# Mutations in a minibinder against an archaeal glycine cleavage H protein

The binder covers a surface of strands, loops and helical residues where exposed valines and phenylalanines lie among acidic side chains. This surface belongs to the probable glycine cleavage system H protein of an Altiarchaeota archaeon.

Target sequence: MKMELPKNLRYNEYVWVKVEGKKATLGMTDYGLQQIKEIVFIELPKVGQSVRKGEEFTVLESVKWSGRISSPISGKVIEVHEELFDDPSTINRDPYGEGWICRIELSDSNELKELMDYGKATKWVEENL

Starting minibinder, 68 residues: RANLTPKQRRTLELHVAAVGQRYGVTSEAKLAAIVEEILDLLGPGGTLRTQAEIRPAIEAMVERARRQ

The predicted pose of the binder on its target:
């Protein structure tokens, strides 16, 4: 059964972004997680840290994979999901809900134009998976 | 040394095992010793939330164990 993507998010291959005014919540897409598998460790950014588009904002590890995930947007980290330190596989169980990783106060909303909306992301997933 | 909850301890054990498997260290005794060493490193009141030091420490300990 294919999981439907949330309609109110923006997407690239590995990251989803939920925009609420000047705030953006970031997490991992379910289809990106299929390539990563079960997460056993996450490194979170620090509140107050500035991140530029293309900079790594988190590190994820699974049994056979370790990788750094780049932020698709620029801004200042205002909140991190600290409970993920204790149970990082929450990301796998509920990627679009409890699996959120951090929230960023956007510095350049034009960067959102490079992310796929729901329709484009759905088509991309169908064509590449 | 750190006093982790059962869930936190299992998370650490899984992380150590994952790094061990990547470097070819699968001995249960060696992996358990690394977990105990991490608990000592974290110290009293330490948690998995002091993550910046945990990842490189696990890698270093696994590399050392591989050479034994």
């Amino acid at each position: 059964m294919k999981m439907e993507l949330p309609k109110n998010l923006r997407y690239n291959e590995y990251v989803w972004v939920k925009v609420e005014g000047k705030k953006a919540t970031l997490g991992m897409t379910d289809y990106g997680l299929q390539q990563i598998k079960e997460i056993v460790f996450i490194e979170l950014p620090k509140v107050g840290q500035s991140v530029r588009k293309g900079e790594e904002f988190t590190v994820l590890e699974s049994v056979k994979w370790s990788g750094r995930i780049s932020s698709p947007i620029s801004g200042k980290v205002i909140e991190v999901h600290e409970e993920l330190f204790d149970d990082p596989s929450t990301i796998n169980r509920d990627p679009y809900g409890e699996g959120w990783i951090c929230r960023i106060e956007l510095s350049d909303s034009n960067e959102l134009k490079e992310l796929m909306d729901y329709g484009k992301a759905t088509k991309w997933v169908e064509e590449n998976l | 040394r750190a006093n982790l909850t059962p869930k936190q301890r299992r998370t650490l054990e899984l992380h150590v095992a994952a790094v061990g498997q990547r470097y070819g260290v699968t001995s249960e005794a060696k992996l358990a010793a690394i977990v105990e060493e991490i608990l000592d490193l974290l110290g009293p009141g330490g948690t998995l939330r002091t993550q910046a030091e945990i990842r490189p420490a696990i890698e270093a300990m696994v590399e050392r164990a591989r050479r034994q």

Helix 1 of the binder runs from target Asp86 and Asp87 toward Val40 and Val63. Helix 3 lies by target Phe41, Glu43 and Glu61, and the loop before it reaches target Glu82 and Phe85. All structures and effects reported here come from computational prediction, not measurement.

## 1. R49F

R49F, in the loop before helix 3, ranks lower than the starting design. Arg49 rests against target Glu82 and Phe85 and forms salt bridges with Glu82 and Asp86. The variant has no reliable pose, but phenylalanine cannot pair with these acids, which may explain the loss.

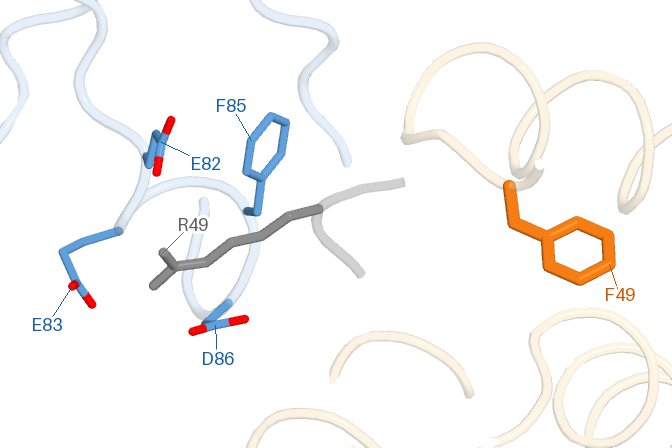
R49F overlaid on the earlier pose, with the old side chain gray, the new one orange, and target Glu82, Phe85 and Asp86 blue. Here and below, any dashes link polar atoms that lie close in one sampled model; the text counts only contacts that most of the models share.

## 2. R55A

R55A, in helix 3, is predicted to bind more weakly. Arg55 lies against target Phe41, forms a salt bridge with Glu61 and hydrogen-bonds to Ser66. Alanine is probably too small to replace these interactions, although the variant cannot be placed with confidence.

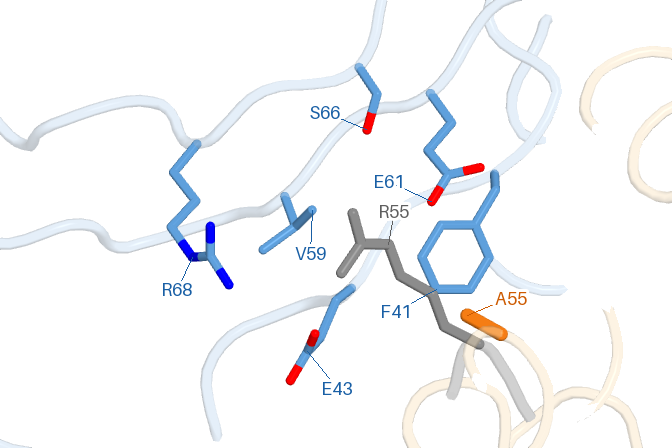
R55A with target Phe41, Glu61, Ser66 and Arg68.

## 3. T11K

In helix 1, T11K is a predicted loss. Thr11 fits against target Asp86 and Pro88 and hydrogen-bonds to the Asp86 backbone. The lysine's contacts are uncertain. Its charge suits the acidic surroundings, but this site may need a short hydrogen-bonding side chain.

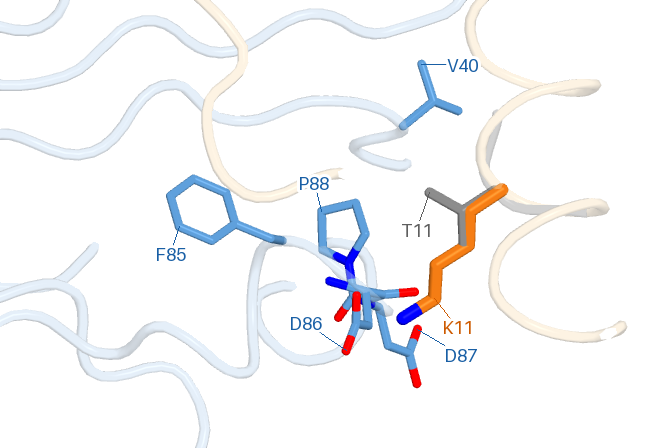
T11K overlaid on the earlier pose, near target Asp86, Asp87 and Pro88.

## 4. A18I

The helix 1 mutation A18I is predicted to be damaging. The methyl group of Ala18 touches target Val63. Isoleucine is also hydrophobic but may be too bulky here, an inference that stays tentative without a dependable pose.

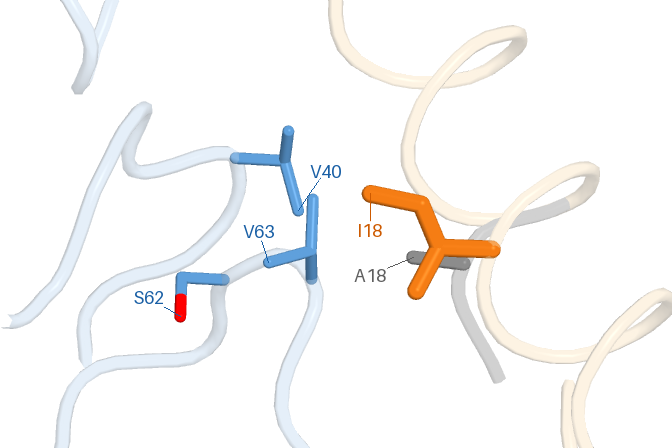
A18I beside target Val40, Ser62 and Val63.

## 5. K7D and T11I

Together, K7D and T11I in helix 1 rank lower, so the starting sequence remains the working design. Lys7 forms a salt bridge with target Asp87, which aspartate would tend to repel. Isoleucine lacks the hydroxyl with which Thr11 can bond to the target backbone. The new arrangement is unresolved, and either mutation could be responsible.

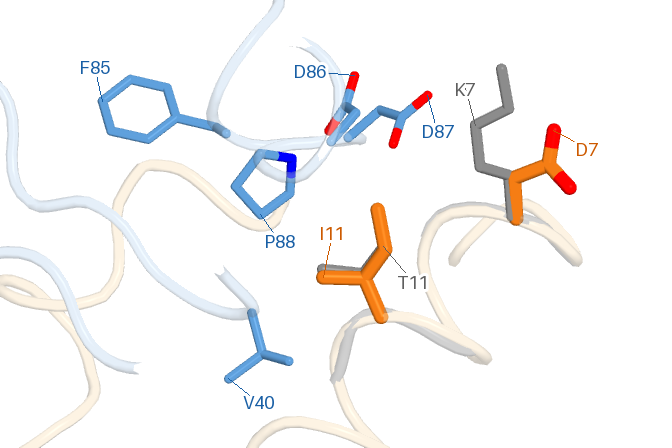
K7D and T11I overlaid on the earlier pose, near target Asp86, Asp87 and Pro88.

## 6. I54Y

I54Y, in helix 3, is predicted to bind more tightly and enters the working design. Ile54 has no consistent target contact, whereas Tyr54 just grazes target Phe41. Binder Gln51 gains a hydrogen bond to the backbone of target Ile42 but stops packing against Glu43. Binder Arg55 gains a salt bridge with target Glu43 while losing its packing against Glu61. Since the ring makes little contact itself, the benefit may come partly from these neighbouring adjustments.

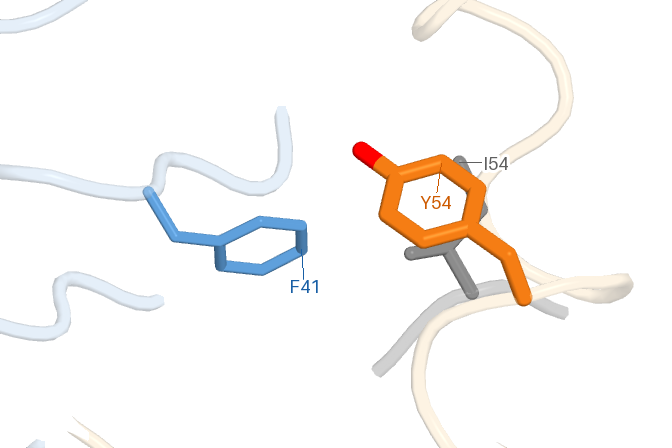
I54Y beside target Phe41.

## 7. Q8A and E59H

Combining Q8A in helix 1 with E59H in helix 3 gives a large predicted gain, and both are carried forward. Ala8 still touches target Asp86 but loses the hydrogen bond that Gln8 makes to it. Glu59 places a negative charge near target Glu61, whereas His59 rests against that residue and hydrogen-bonds to it.

Elsewhere, binder Ala52, Tyr54 and Arg55 gain packing against target Glu43, Phe41 and Glu61, respectively. Binder Gln21 and Arg49 lose packing against target Val63 and Glu82, and binder Arg22 loses a hydrogen bond to the backbone of target Ser62. Exchanging repulsion for a hydrogen bond is a plausible source of the gain, but neither mutation is tested alone.

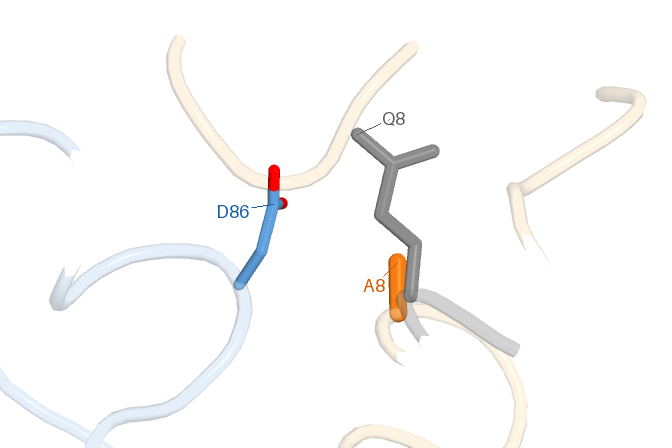
Q8A beside target Asp86.

## 8. P56A

P56A, in helix 3, ranks higher and joins the working design. Neither residue makes a persistent target contact. The variant does regain contacts seen at the start: binder Leu14 meets target Val40, and binder Gln51 meets target Phe85 and bonds to the Leu44 backbone. Binder Arg49 releases target Phe85 and Asp86, and binder Ala52 leaves target Glu43. Alanine generally suits a helix better than proline, so the effect may be indirect, through the shape of helix 3.

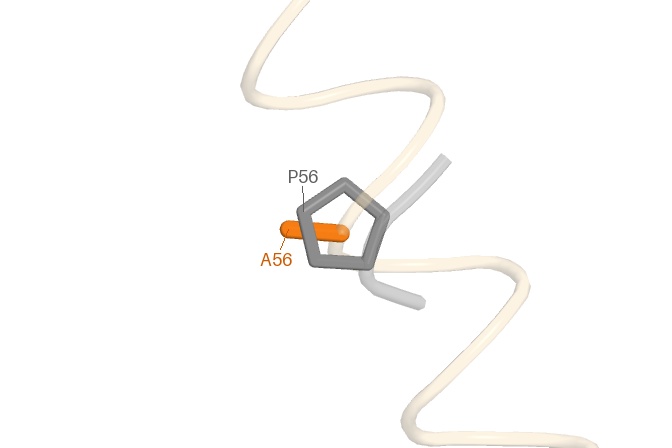
P56A, with no target residue close enough to draw.

## 9. S27E

The loop mutation S27E leaves the ranking about the same and is not kept. Neither serine nor glutamate engages the target consistently, which fits the neutral result, although binder Leu14 loses its contact with target Val40.

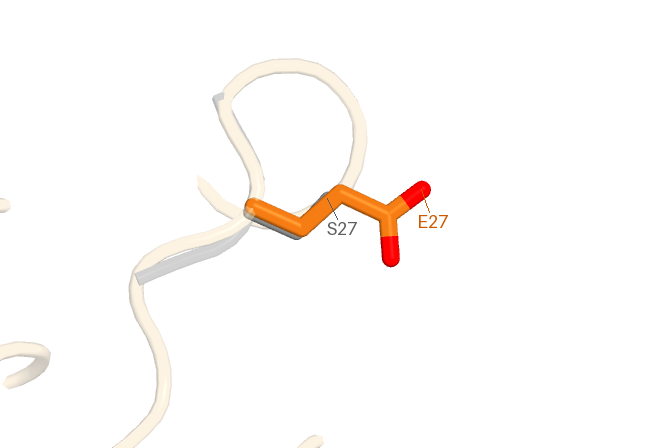
S27E, with no target residue within drawing range.

## 10. L14Y and R55W

With L14Y in helix 1 and R55W in helix 3, the design is predicted to bind far more weakly, and its pose changes. Leu14 sits against target Val40, whereas Tyr14 only brushes target Val63. Trp55 touches and hydrogen-bonds to target Glu61 but lacks arginine's salt bridge and its contacts with target Phe41 and Ser66. Either bulky ring could displace the binder, and their effects cannot be separated.

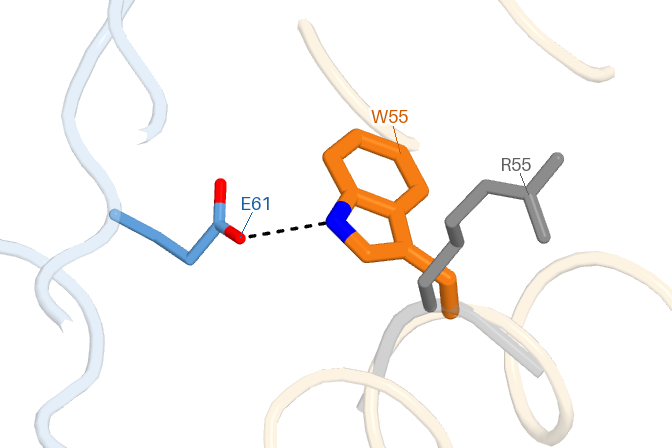
R55W beside target Glu61, with the old binder overlaid on the new pose.

## 11. Q51L

Q51L, in helix 3, ranks far lower than the working design. Gln51 lies against target Glu43 and Phe85 and hydrogen-bonds to the Leu44 backbone. No trustworthy pose emerges with leucine, which is similar in size but has no polar group to make that bond.

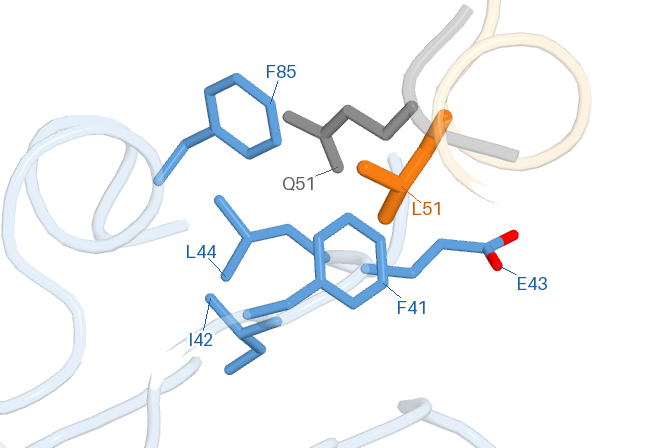
Q51L overlaid on the earlier pose, near target Glu43, Leu44 and Phe85.

## 12. Q51I

At the same position, Q51I produces a large predicted loss. The binder's placement is again uncertain. Like leucine, isoleucine cannot reproduce glutamine's bond to the backbone of target Leu44, suggesting that hydrophobic contact alone is insufficient here.

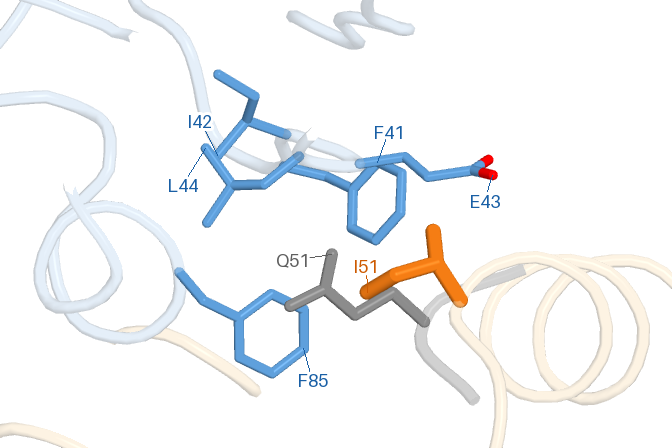
Q51I overlaid on the earlier pose, near target Glu43, Leu44 and Phe85.

## 13. A18V

A18V, in helix 1, is predicted to be tolerated, with essentially no change in rank. Valine keeps alanine's contact with target Val63 and also reaches Val40, without evident benefit, so Ala18 stays. The loss with the larger isoleucine hints at a size limit, though that trial uses the starting design.

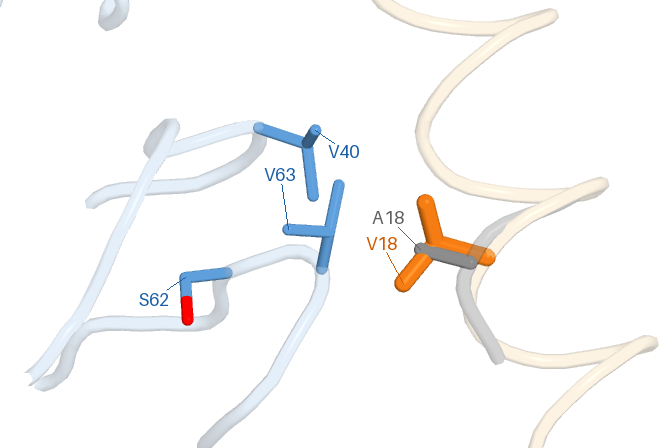
A18V beside target Val40, Ser62 and Val63.

## 14. I58V

I58V, in helix 3, ranks about level with the working design and is not adopted. Neither side chain has a lasting contact with the target, so removing one methyl group here appears to matter little.

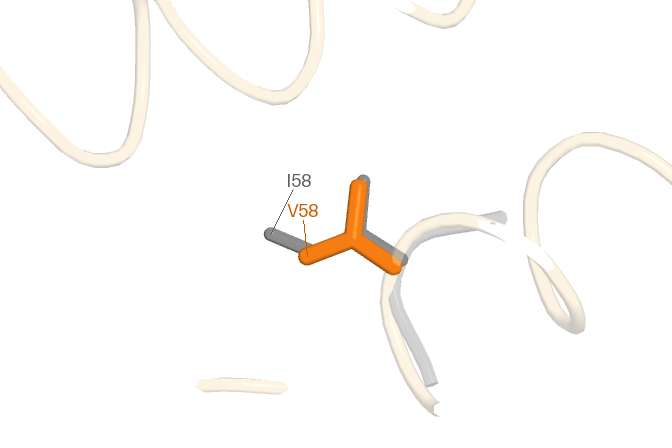
I58V, with no target residue near enough to show.

## 15. R55F

The helix 3 mutation R55F is predicted to be severely damaging, and it yields no reliable pose. Phenylalanine could in principle lie against target Phe41, but it cannot supply arginine's salt bridge to Glu61 or hydrogen bond to Ser66. Together with the alanine and tryptophan variants, this suggests a need for both reach and positive charge.

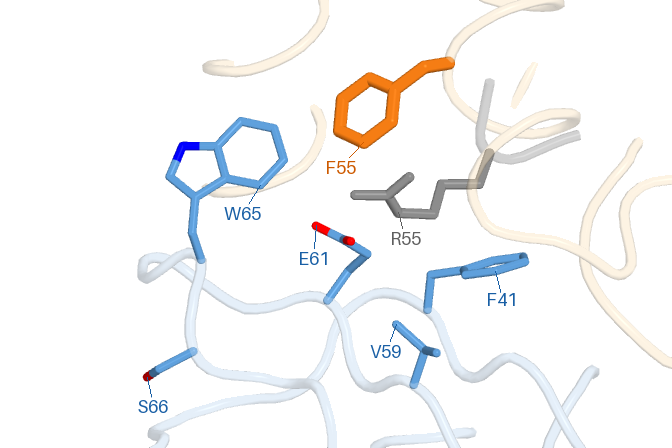
R55F with target Phe41, Glu61, Trp65 and Ser66.

## 16. Q51E

Q51E, in helix 3, is predicted to bind more weakly. Glutamate preserves the contacts with target Glu43 and Phe85 and the bond to the Leu44 backbone, and it also touches Phe41. However, it brings a negative charge near target Glu82, and binder Leu14 loses contact with target Val40. Repulsion may explain the loss, while the retained bond may explain why it is milder than with leucine or isoleucine.

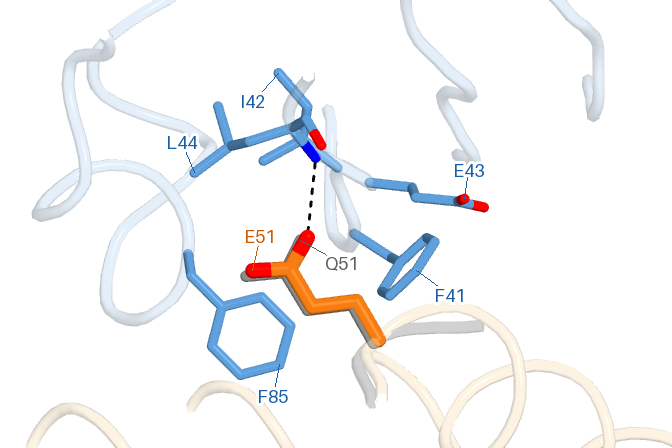
Q51E with target Phe41, Glu43, Leu44 and Phe85.

## 17. Q51R

Q51R ranks far lower, and the working design keeps Gln51. Arginine touches target Phe41 and Phe85 and forms a salt bridge with Glu82, but gives up the Glu43 contact and the bond to the Leu44 backbone. A favorable charge pair apparently cannot compensate for those interactions.

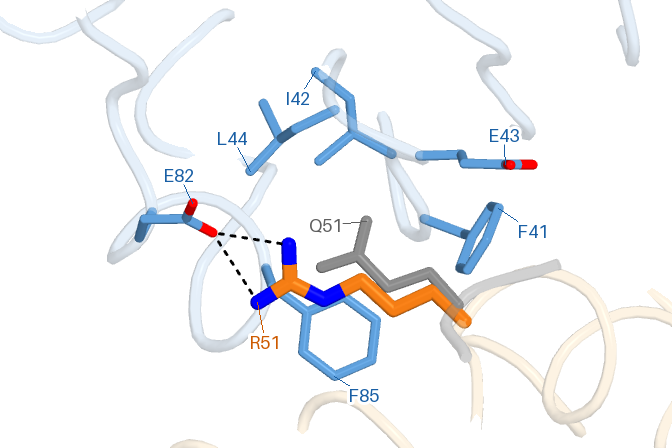
Q51R with target Phe41, Leu44, Glu82 and Phe85.

## The resulting design

The best design carries Q8A, I54Y, P56A and E59H. It ranks far higher than the start, and its interface is predicted with confidence.

Final sequence: RANLTPKARRTLELHVAAVGQRYGVTSEAKLAAIVEEILDLLGPGGTLRTQAEYRAAIHAMVERARRQ

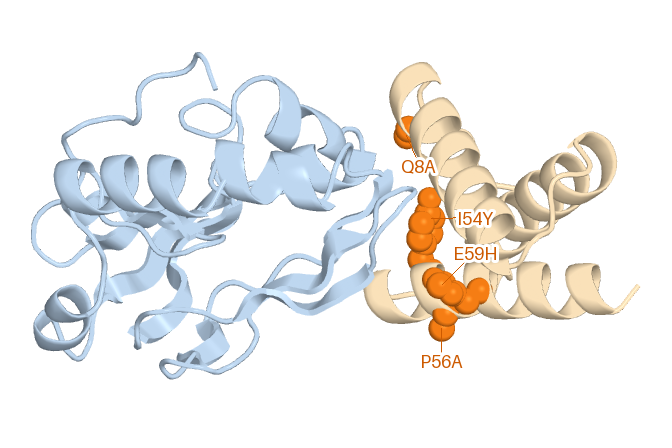
The final complex, with the target pale blue, the binder pale orange, and the side chains from Q8A, I54Y, P56A and E59H as orange spheres.

## What the target wants from a binder

On helix 3, the predictions favor glutamine at position 51, a neutral side chain that bonds to the backbone of target Leu44. They favor arginine at 55, spanning target Phe41, Glu61 and Ser66. Tyrosine at 54, which finally rests against target Phe41 and Phe85, is predicted to be advantageous, as is alanine over proline at 56. Histidine at 59 complements target Glu61, although its benefit is seen only together with Ala8.

On helix 1, the predictions favor threonine at 11 for its bond to the target backbone, and alanine or valine at 18 beside target Val63. The best design also keeps Lys7 against target Asp87, Leu14 against target Val40, and His15 and Arg22 against target Glu61, though none of these is tested alone.

The predictions disfavor aliphatic or charged replacements at binder position 51, alanine or aromatic rings at 55, and longer side chains at 11. In the starting design, they also disfavor isoleucine at 18 and phenylalanine at 49. More tentatively, they argue against placing acidic side chains next to the target's own acids.